Scientist: What surface does the binder cover on this target, an IclR family transcriptional regulator from Sphingomonadales?

Colleague: A mostly helical patch, with nonpolar side chains flanked by polar and charged ones. No binder here has been made or tested; the structures and binding effects are all predictions.

Scientist: The target sequence is MDGRNELERPGDPEFMSSLARGLAVMRCVAESSRPVTIADVSRRIGLSRAAVRRCLHTLNLLGYVGQDARGYVVRRQALALGHPYLSLNALAARAQPLLNQLRDAISESCSLGVMEEDQLLYVARSEASRIMSIGLRVGSRLPLYPTSMGRVLLAACDREVQEAYLDRVDLKALTDKTVTGRGQLMQIFQRVATEGYAILDEELEIGVRSVAVPVKGKAGVVAALNVGMSTARVSLEDLRKRILPALRETAADLSL

The starting minibinder, our first parent, is GSSMNVSGLNFESMSPEELFEVLKKILESADLIAELTEELLKKIYARVLQLGKQAKTLEELRFVFKIFFAFIELVDEWVEDYQERARRS

Does L61H+F69E leave binding intact? Both sit in binder helix 4, L61 against target R76 and F69 against target L23, M26 and R27.

Colleague: No, predicted binding is badly impaired, and no reliable pose emerges. A charge beside that leucine and methionine is probably costly, though either edit could be responsible.

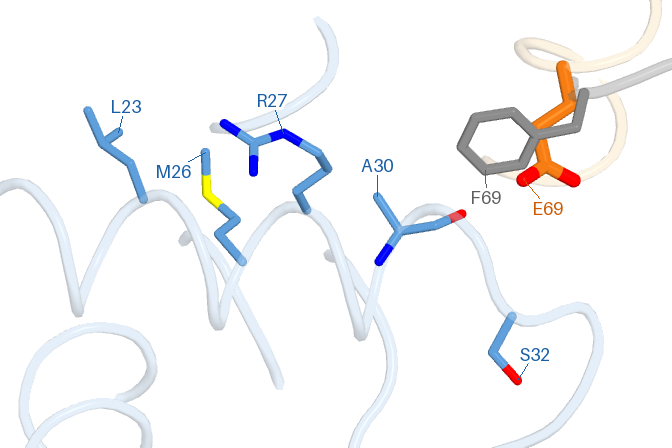
F69E near target L23, M26 and R27, with the old side chain gray, the new one orange and target residues blue. Throughout, dashed lines are the polar contacts of just the one model drawn; the discussion ignores those that don't recur across predictions.

Scientist: What verdict would you give L41Y+W78F? L41, in binder helix 3, touches target L86, while W78, in helix 4, covers target A90 and A93.

Colleague: Unfavourable; predicted binding drops steeply, and the binder's placement becomes uncertain. Tyrosine may crowd the site, or phenylalanine may cover the alanines too sparsely.

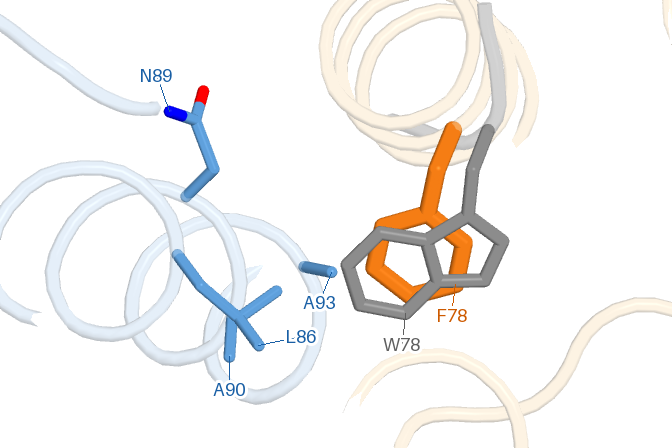
W78F overlaid on the parent's pose, near target A90 and A93.

Scientist: How's binding affected by V75A? That helix 4 valine nestles against target Y85, L86 and N89.

Colleague: Very negatively, in the prediction, with no dependable pose. Losing two methyl groups probably leaves a hollow in the interface.

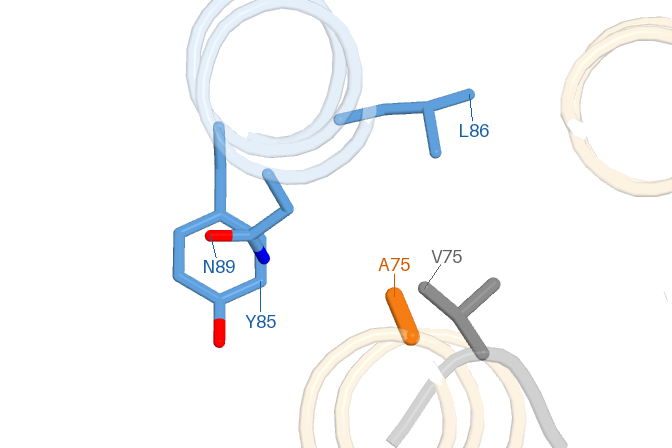
V75A beside target Y85, L86 and N89.

Scientist: With F69Q+F71W, would the complex be more or less stable? F69 meets target L23, M26 and R27, and nearby F71 touches target L86.

Colleague: Much less stable, as modelled, and no convincing arrangement appears. Glutamine gives up an aromatic face and tryptophan adds bulk; their effects can't be separated.

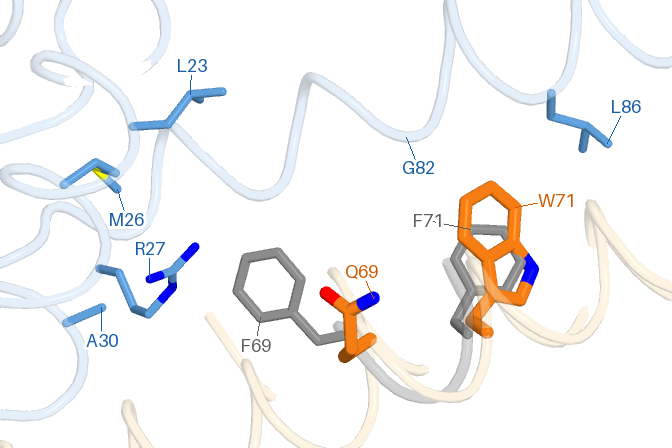
F69Q+F71W with target L23, M26, R27 and L86.

Scientist: Give a verdict on V75I, again facing target Y85, L86 and N89: tighter, looser, or same binding?

Colleague: Tighter, by prediction, so it becomes the parent. Isoleucine keeps the same partners, and its extra carbon probably fills the space better, which fits the loss with alanine.

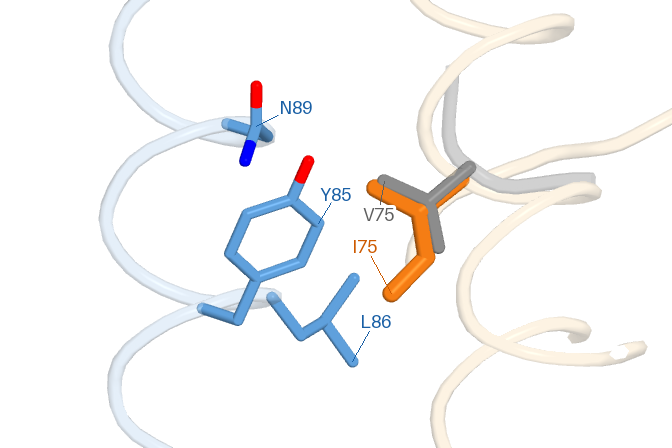
V75I beside target Y85, L86 and N89.

Scientist: Does binding survive E38N+R62W? E38, in binder helix 3, touches target A90. R62, in helix 4, rests against target S33.

Colleague: No, computed binding suffers severely, with no trustworthy pose. Two charges disappear, and a bulky ring may suit that polar target loop poorly, but neither edit is isolated.

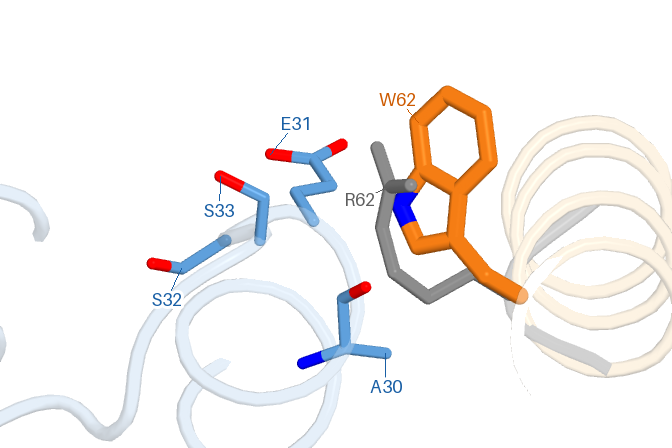
R62W overlaid on the parent's pose, near target E31, S32 and S33.

Scientist: What's your verdict on F68L+Y82D, both in helix 4? F68 contacts target L23, L79 and G82, and Y82 lies over target A93 and P97.

Colleague: Unfavourable; expected binding falls sharply and the pose is unresolved. Removing both rings, and putting a charge beside nonpolar residues, plausibly undermines the packing.

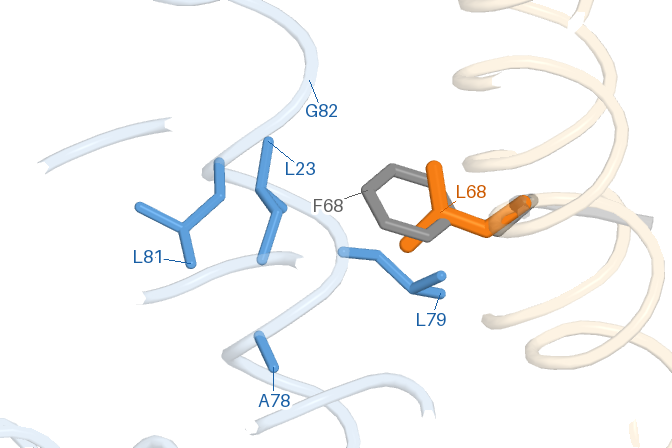
F68L overlaid on the parent's pose, near target L23, L79 and G82.

Scientist: How does Q83F affect binding? That glutamine, late in helix 4, only grazes target Q96 and V123.

Colleague: Negatively, by a large predicted margin. The ring does settle against target A92 and Q96, so the contacts don't explain the loss.

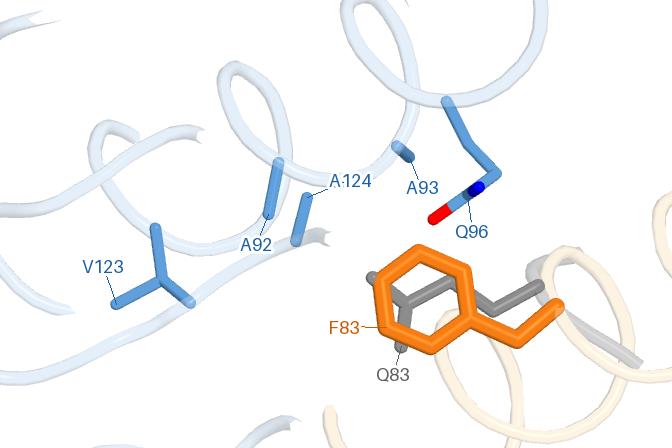
Q83F near target A92, Q96 and V123.

Scientist: Would S13K make the complex more or less stable? That serine sits in a binder loop with no consistent target contact.

Colleague: About equally stable in the model. Lysine finds no lasting partner either, presumably why it matters so little. The parent stays.

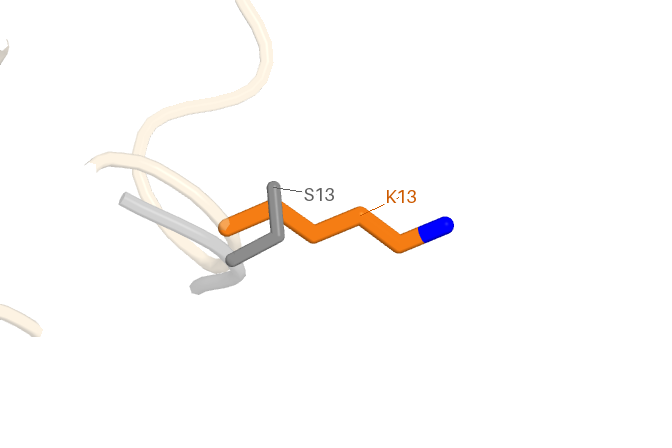
S13K, with no target residue close enough to draw.

Scientist: Tighter, looser, or the same for Y82V+Q83F? Y82 covers target A93 and P97, and Q83 brushes target Q96 and V123.

Colleague: Tighter, as predicted, and this is the new parent. V82 keeps target A93, while F83 reaches target V138 as well as A92 and Q96. Since Q83F alone fares badly, the smaller neighbour may let the ring seat better. We have no prediction for Y82V alone.

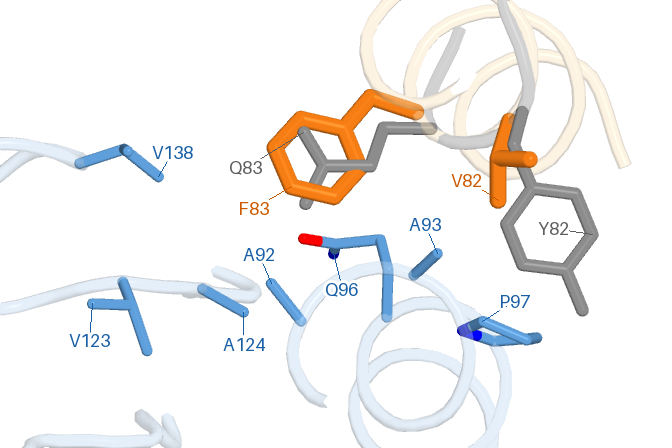
Y82V+Q83F near target A92, A93, Q96 and V138.

Scientist: Does R62D+F69K leave binding intact? R62 hydrogen-bonds to the target's E31 backbone and touches its S33; F69 lies on its L23, M26 and R27.

Colleague: No, modelled binding is heavily impaired, without a credible pose. Aspartate can't donate that hydrogen bond, and lysine may be repelled by target R27. Either could contribute.

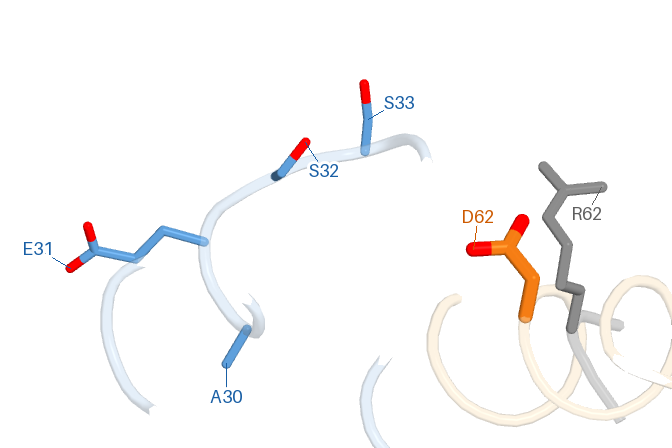
R62D near target E31, S32 and S33.

Scientist: What verdict does Y45L get? This helix 3 tyrosine hydrogen-bonds to the target backbone at L79, A80 and H83, and leans on target G82 and H83.

Colleague: Neutral; predicted binding is about flat, so the parent stays. Leucine loses the hydrogen bonds but keeps the packing. Binder L49 gains contact with target H83, while binder E73 loses its salt bridge to target R27. Nonpolar contact may make up for the lost bonds.

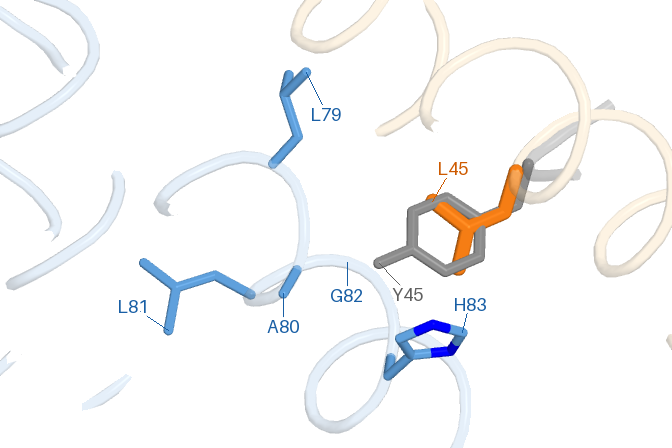
Y45L beside target L79, A80, G82 and H83.

Scientist: How's binding affected by G52L? That helix 3 glycine makes a backbone hydrogen bond to target R76.

Colleague: Very negatively, the prediction says, and the binder has no clear placement. Such a close backbone approach probably leaves no room for leucine.

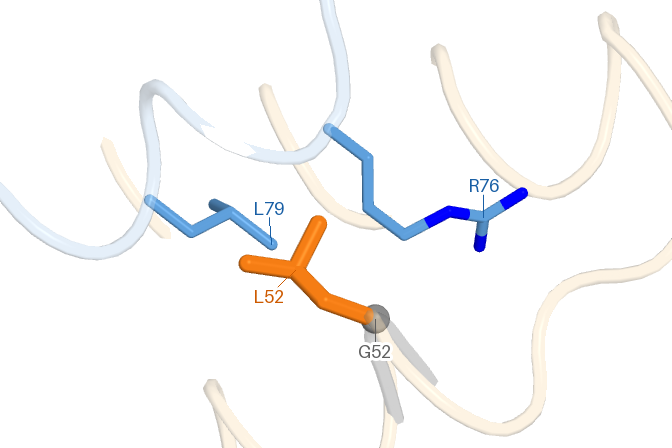
G52L overlaid on the parent's pose, near target R76 and L79.

Scientist: If A55L+F69N went in, would the complex be more or less stable? A55, in a binder loop, bonds through its backbone to target R76; F69 covers target L23, M26 and R27.

Colleague: Far less stable, as computed, with the pose in doubt. Leucine could disturb the loop, and asparagine is small and polar for that patch. The blame can't be divided.

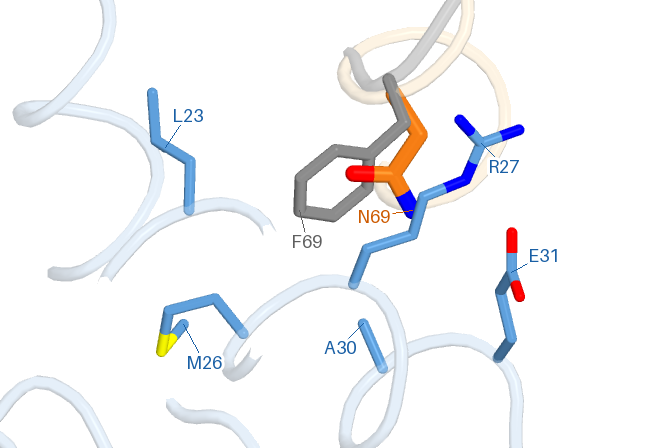
F69N near target L23, M26 and R27.

Scientist: Tighter, looser, or the same for F68L alone? The ring spans target L23, L79 and G82.

Colleague: Looser, in the prediction. Leucine keeps only target L79. Binder F69 also loses target L23, although binder F65 picks up target M26. The ring's reach seems needed to bridge the two target helices.

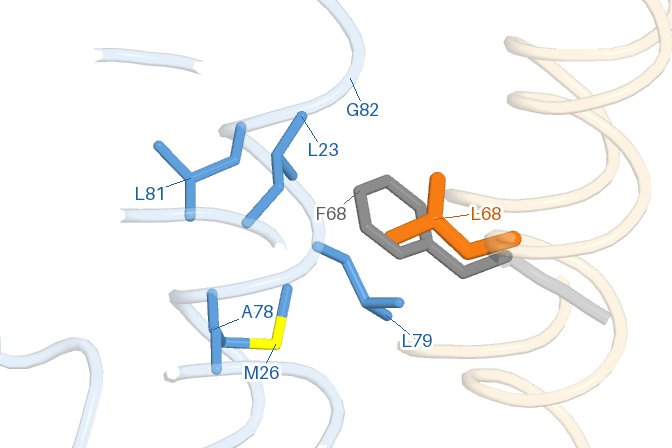
F68L near target L23, M26, L79 and G82.

Scientist: Does Y45V leave binding intact? The tyrosine has those backbone bonds to target L79, A80 and H83, and packs against target G82 and H83.

Colleague: No, predicted binding weakens greatly. Valine still touches target G82 and H83, binder K42 gains target L86, and binder L49 gains target A80 and H83. Leucine also lacks the hydrogen bonds, so their loss alone can't explain this. Valine may be too short, or its branching may suit the helix poorly.

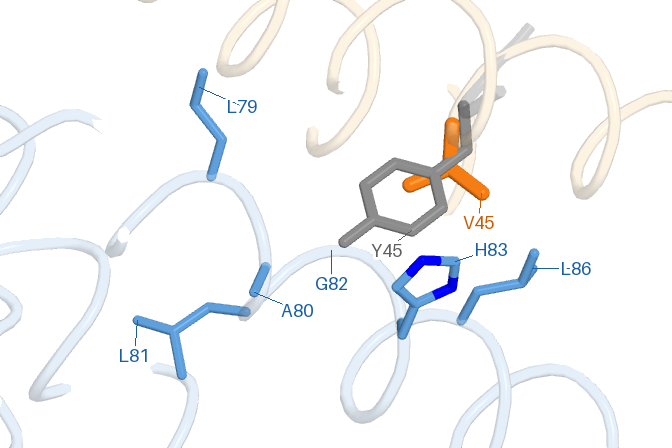
Y45V near target L79, A80, G82 and H83.

Scientist: Which candidate is best overall?

Colleague: The one carrying V75I+Y82V+Q83F, which is predicted to bind far better than the start, with a confidently modelled interface.

Its sequence is GSSMNVSGLNFESMSPEELFEVLKKILESADLIAELTEELLKKIYARVLQLGKQAKTLEELRFVFKIFFAFIELIDEWVEDVFERARRS

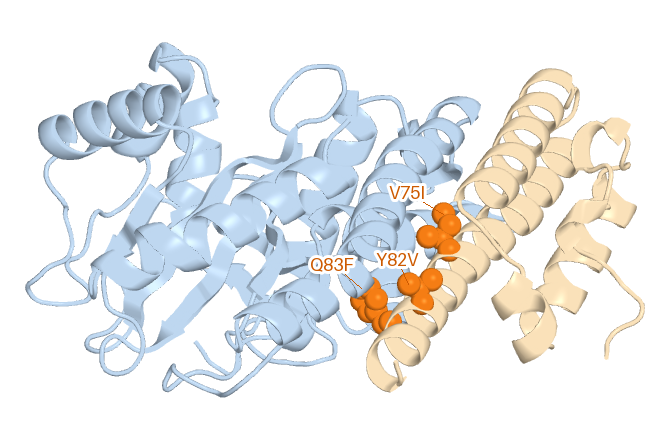
The final complex, with the target pale blue, the binder pale orange and side chains changed from the start as orange spheres.

Scientist: So what does this target want from a binder?

Colleague: The predictions favor a nonpolar face on helix 4, with binder F65, F68 and F69 over the patch around target L23, M26 and L79. Phenylalanine beats leucine at binder 68. Every candidate with a polar residue at binder 69 fares badly, though each carries another edit too. Binder 75 prefers isoleucine against target Y85, L86 and N89, and binder F83 helps when paired with V82.

In helix 3, they favor tyrosine or leucine at 45 and glycine at 52, close to target R76. They argue against alanine at 75, valine at 45, leucine at 52, and F83 beside the original Y82.